Mutations in a minibinder directed at a 2'-5' RNA ligase family protein

The target was a 2'-5' RNA ligase family protein from Acidobacteriota, possibly a single domain of it.

Target sequence: MQSPRYALVAYVKSAAGEFVENLRRELHPDLPHLAAHLTILPPRPLEGTEGSALQFLERICGEEEPFEVSLGAVETFIPVTPTVYIRVDGAASRMCELHRRLNIEKLAFEEEWPYIPHLTIVKMSAEQSAQKAFQIASERWASYAGSRRILLEKLTFVREDAHNHWLDLAPVRLGRRLVSRHA

The site centered on two target loops, the largely nonpolar F77–P82 and E110–I116, where glutamates precede W113 and P114. A 93-residue minibinder met them through its N-terminal loop and helices 1 and 4.

Starting binder sequence: SLSDDDHVMRLKGPDGEIDRDKVLNLLNKFLAKLNEEGRELVRELMDIVENTGKEGAAEYLEKVLKKFDKLPENRHIMLIKHMIERMIKKAKQ

Predicted structure:
Amino acid sequence: MQSPRYALVAYVKSAAGEFVENLRRELHPDLPHLAAHLTILPPRPLEGTEGSALQFLERICGEEEPFEVSLGAVETFIPVTPTVYIRVDGAASRMCELHRRLNIEKLAFEEEWPYIPHLTIVKMSAEQSAQKAFQIASERWASYAGSRRILLEKLTFVREDAHNHWLDLAPVRLGRRLVSRHA
Amino acid sequence: SLSDDDHVMRLKGPDGEIDRDKVLNLLNKFLAKLNEEGRELVRELMDIVENTGKEGAAEYLEKVLKKFDKLPENRHIMLIKHMIERMIKKAKQ
């Protein structure tokens, strides 16, 4: 690999995240499983060091209070990519603002497509298989009875070590950390 | 985000410039996703992309972008408008 790519994500460890992971395995059992997540900074190269990037992320994220988002309907990015996802409805603009604030300095990157907050279910290799996966996912998500709210408070800075293999480098928390109050 | 690189339709060619054939191919795929009003505008956009050089395209692209601004917003219209905005930016560089 010539140059590693970096991203900033919020893992979804709730019942909704577990539902999505189970659905991923049903729809594409041979696909490597990434934990369910919301992406704040899509993959990009880094200029400078990982340490300086982390310090920048901590500074900006420290100024943002944790916030809750809500998951909406299943959609696709067809024809741009054969991706089936759950849209973020509530507080999507807060995610967009955070993305915009972080897409500067050594992490600045001209993204080819607009940032659209979402939770990926599957990425298929073709439009036809993505359309089939969309229909299944829509039915299953419509009957999901758990909470569709996700508290964004801890992000994770990640690095790609191999094709589609991501290594967690460091947590990045929103808001001021009260060290003496946390166990 | 439109995350993983492997299956994303790319607008840029190997030289980092916008690839007309990739843009035209993607626009053609959008035709199936739109109502007739949207399809008419996409065909107009495809004509501009096909028949206008990079340096001469900005005025035509700005005019068609204003027409897209009048359509009801949905995901497909938003993505098409983004493509136009990218092409305008490149045409002015």

All structures and effects described here came from computation rather than measurement. Mutations refer to the binder, and each variant was built on and compared with the incumbent, the best design up to that point.

K29Y, in helix 1, was predicted to bind far worse. The lysine had rested against target P79, whereas the variant could not be placed reliably on the target. A rigid ring may fit this spot less well than a flexible, charged chain.

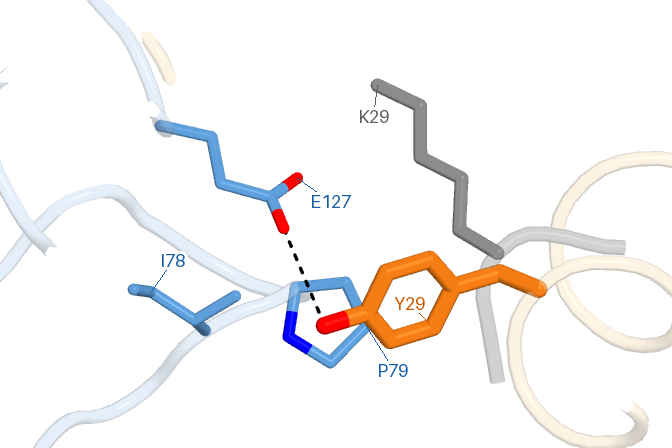
K29Y near target I78, P79 and E127, with the old side chain gray, the new one orange and target residues blue. These views use one predicted model apiece and draw its polar contacts as dashes; a bond that most other predictions lack is treated as absent in the text.

V8E, L26F and R75F together left predicted affinity about the same, and were not retained. Binder E8 gave up the valine's contact with target T81, while F26 lay against target V80 and W113 instead of P79 and W113. In helix 4, F75 exchanged a salt bridge to target E75 and a hydrogen bond to the T76 backbone for nonpolar contact with F77 and I116. Gains and losses may have cancelled.

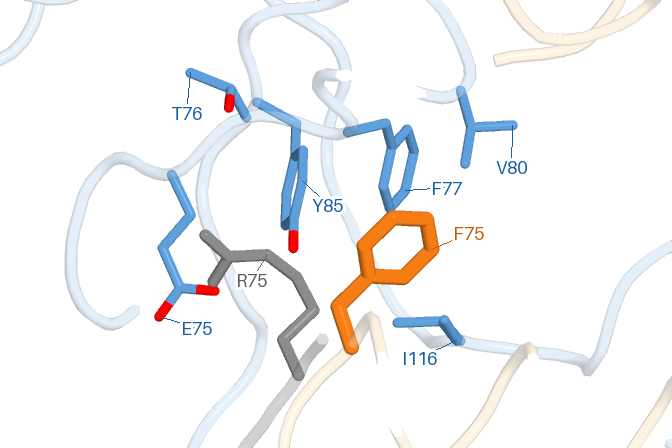
R75F with target E75, T76, F77 and I116.

The combination of L2M, S3V and L26V was expected to reduce affinity. No dependable bound structure emerged. Binder L2 and S3 had made little contact, but L26 had covered target P79 and W113, so shortening it was a plausible, unproven cause.

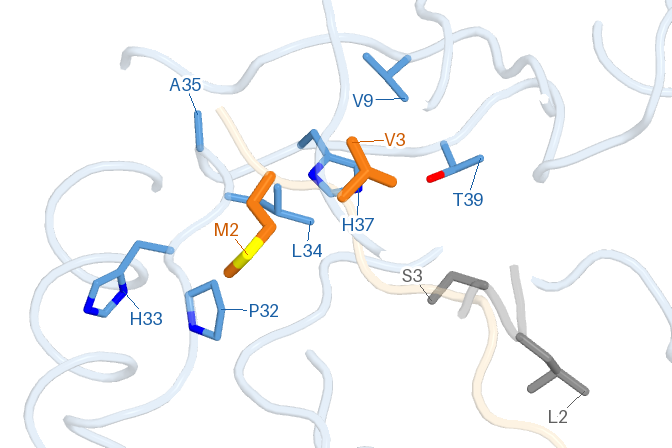
L2M and S3V, laid onto the earlier design's pose, near target V9, L34 and H37.

K33Y, in helix 1, was predicted to bind better and became the incumbent. The lysine had touched only target I78. The tyrosine spread over I78 and P79 and hydrogen-bonded to target E127 and Q131, suggesting that a ring with a polar tip suited this border between nonpolar and polar surface.

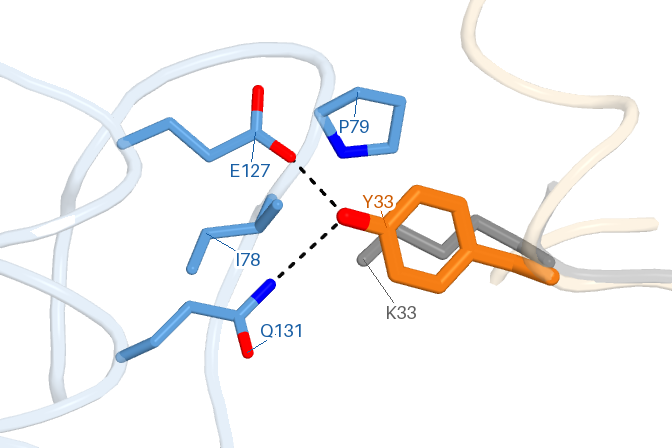
K33Y with target I78, P79, E127 and Q131.

Introducing F30I, H82M and K89Q was expected to reduce affinity sharply, and left the binding mode uncertain. Binder F30 had covered target P79 and V80, H82 had hydrogen-bonded to the target E112 backbone, and K89 had paired with target E110. An aromatic ring, a hydrogen-bond donor and a charge were removed at once, so their separate costs were unknown.

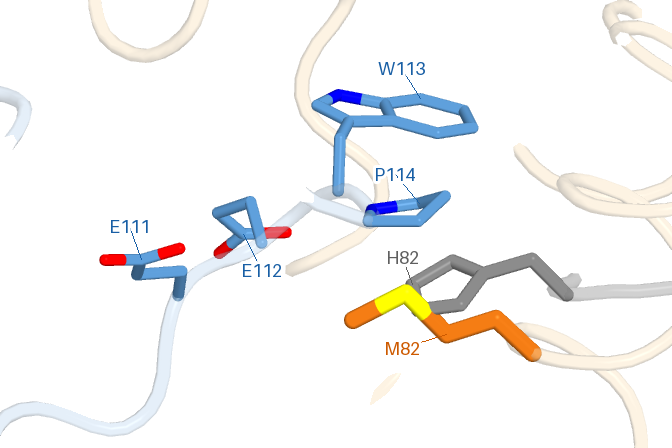
H82M beside target E111, E112, W113 and P114.

The D5L and L26F variant was predicted to bind worse. Binder D5 had only grazed target K123, and the leucine found a patch formed by target L34, H37, P43 and W166. However, F26 kept only target V80, losing P79 and W113. The new peripheral contact perhaps failed to offset that central loss.

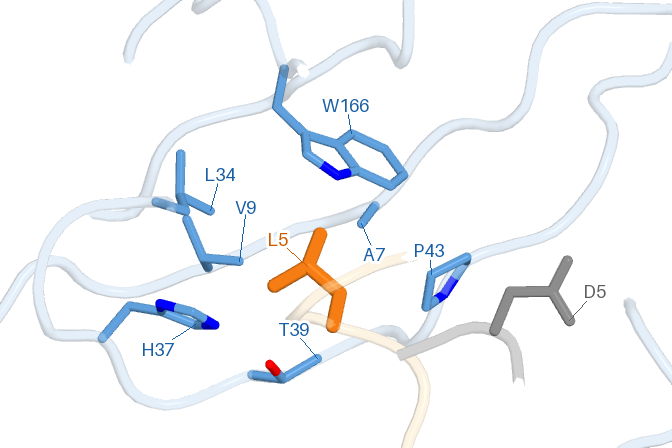
D5L with target L34, H37, P43 and W166, the old binder laid onto the new pose.

H82R, in helix 4, was expected to enhance affinity and was carried forward. Like the histidine, the arginine lay along target E112, W113 and P114, but it hydrogen-bonded to the backbone of E111 and W113 instead of E112. Its reach, multiple donors and positive charge probably suited this acidic loop. Binder R10 also gained a salt bridge to target E112.

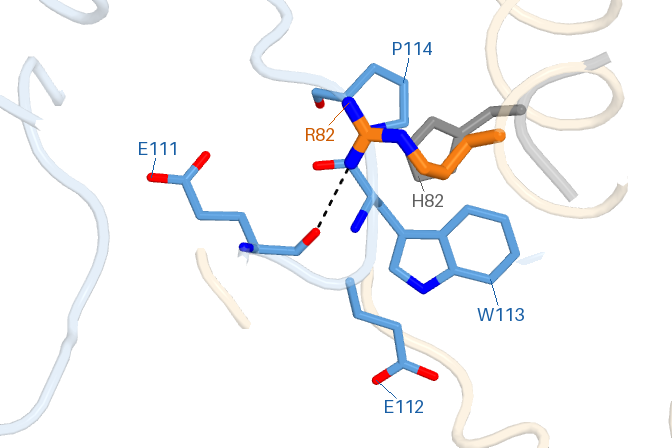
H82R with target E111, E112, W113 and P114.

With L2P, D6E and G53P, the design was predicted to bind better, and all three were kept. Binder L2 had by then settled against target P43 and W166, yet none of the new residues touched the target consistently, although binder V8 gained contact with target T81. The contacts did not readily explain the gain; the prolines may have stiffened their loops.

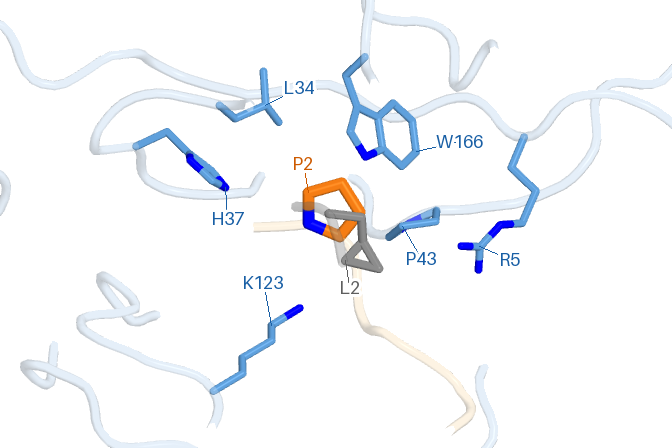
L2P near target L34, H37, P43 and W166.

H7N, in the N-terminal loop, was predicted to bind much worse. The histidine had sat against target P82 and S125, whereas the asparagine merely brushed T81 and K123, and binder V8 lost its contact with target T81. The imidazole ring may have helped seat this stretch of loop.

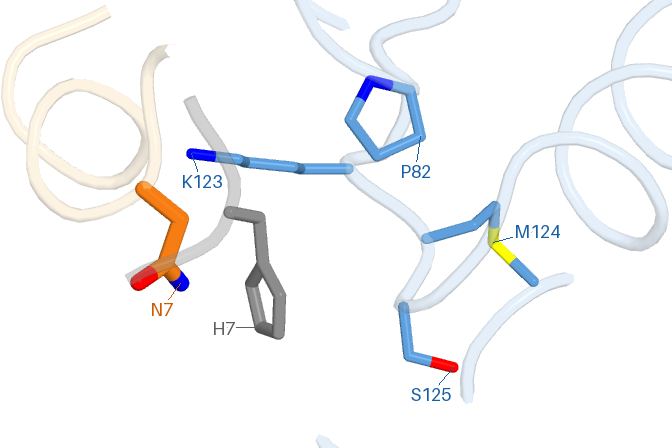
H7N near target P82, K123 and S125.

S1T, R10M and R86Y were together expected to reduce affinity greatly. Binder T1 reached target N164 and W166, which the serine had not, and Y86 lay against target E112 as the arginine had. M10, however, lost the salt bridge to E112. The binder shifted, breaking the backbone hydrogen bond between its M9 and target V80. Removing positive charge opposite an acidic loop was a likely contributor.

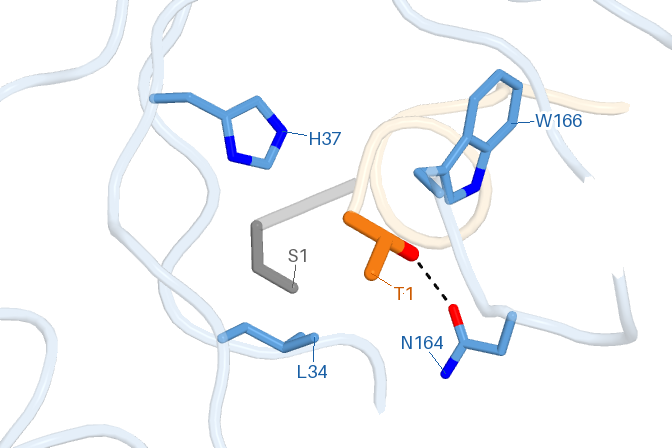
S1T with target N164 and W166, the old binder laid onto the new pose.

Pairing H7Y with R82L gave a variant predicted to bind worse. Binder Y7 left target P82 and S125 for F77, W113 and I116, while L82 touched target P114 and I116 but could not supply the arginine's hydrogen bonds. The binder moved and again lost its backbone bond to target V80. New nonpolar contacts apparently did not replace these polar anchors.

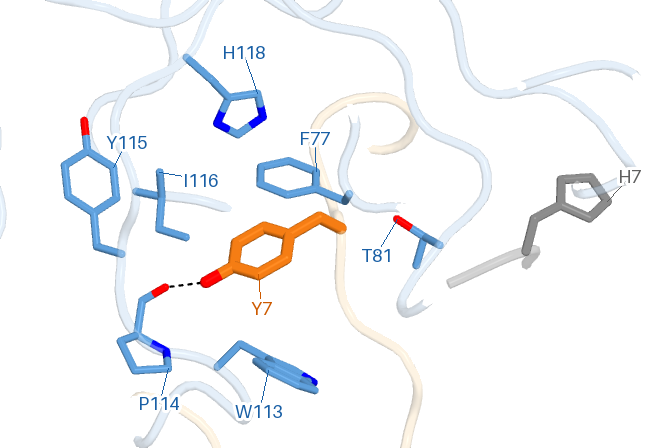
H7Y with target F77, T81, W113 and I116, the old binder laid onto the new pose.

K29R was expected to reduce affinity. The arginine kept the contact with target P79 and added a salt bridge to E127, but binder L11 and L26 both came away from target W113. As with tyrosine, a bulkier end group here may have disturbed the surrounding fit.

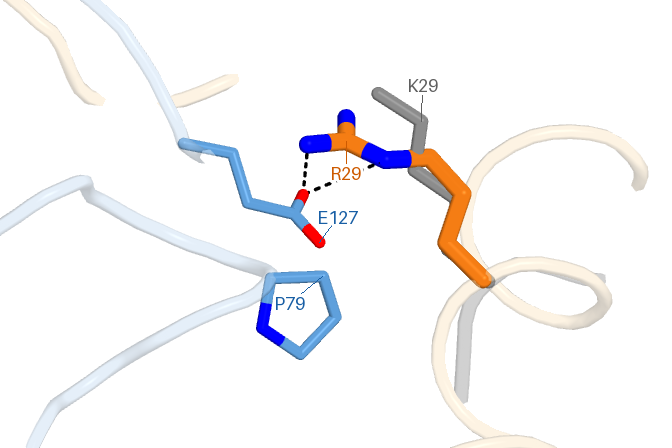
K29R with target P79 and E127.

M9Y with R75V was predicted to bind better and replaced the incumbent. Binder Y9 preserved the methionine's packing and backbone hydrogen bond with target V80. V75 traded the arginine's polar bonds with target E75 and T76 for contact with F77, and binder P2 came to rest on target A7 and H37. A compact nonpolar group may suit F77, but neither mutation was tried alone.

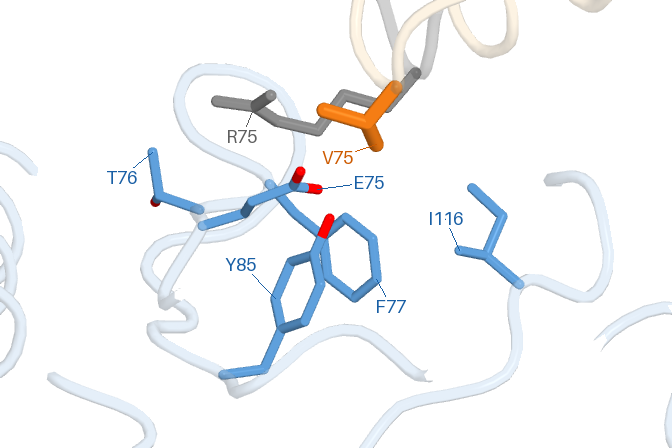
R75V with target E75, T76 and F77.

V75I was predicted to bind worse. The isoleucine retained target F77 and also reached I116, so lost contacts did not account for the result. Its extra bulk may have slightly altered the seating of helix 4, although the still larger phenylalanine had been tolerated in a different combination.

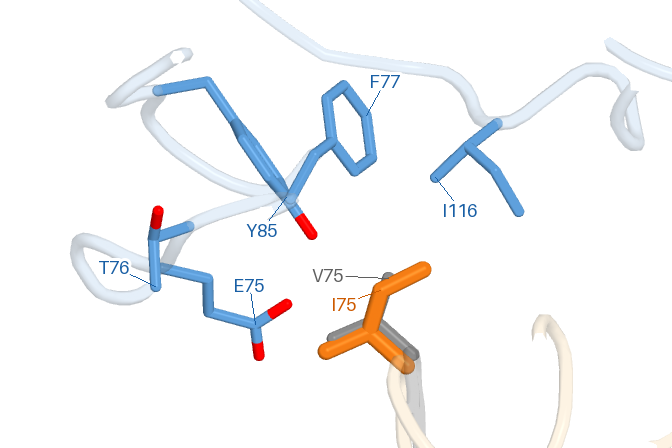
V75I with target F77 and I116.

A large drop in affinity was expected from Y9S, K29L and F30Y. Binder S9 hydrogen-bonded to target E112 but abandoned V80. L29 kept target P79 but lacked the salt bridge that K29 now made with E127, while Y30 covered target P79 and V80 much as phenylalanine had. The binder shifted, and its H7 left target P82. The losses at positions 9 and 29 were plausible causes, though neither was isolated.

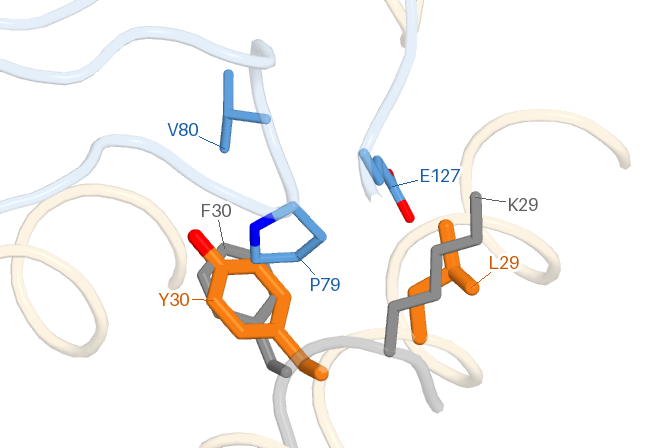
F30Y and K29L with target P79, V80 and E127.

The best design therefore carried L2P, D6E, M9Y, K33Y, G53P, R75V and H82R. It had a confidently modelled interface and was predicted to bind far better than the starting design.

Final binder sequence: SPSDDEHVYRLKGPDGEIDRDKVLNLLNKFLAYLNEEGRELVRELMDIVENTPKEGAAEYLEKVLKKFDKLPENVHIMLIKRMIERMIKKAKQ

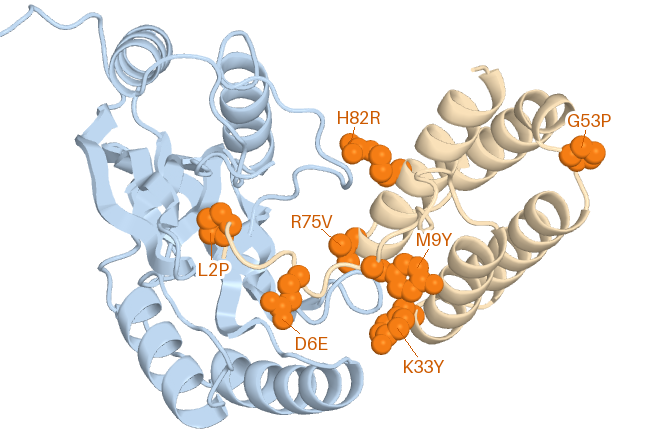
The final complex, with the target pale blue, the binder pale orange and side chains that differ from the start as orange spheres.

Overall, the predictions favored nonpolar cover for target I78–V80 from binder L26, F30 and Y33, with the tyrosine hydroxyl reaching target Q131 and binder K29 lying between target P79 and E127. In the N-terminal loop they favored H7 against target P82 and a large side chain at position 9, its backbone bonded to target V80. Helix 4 did best with valine at position 75 against target F77, and with binder M78, L79 and M83 covering target W113–I116. The acidic target loop was best matched by positive side chains, namely binder R10, R86, K89 and especially R82, which bonded to its backbone. The predictions disfavored replacing binder H7 or K29, enlarging V75 to isoleucine, and combinations that stripped charge or hydrogen-bond donors from opposite the acidic loop, even when new contacts formed elsewhere.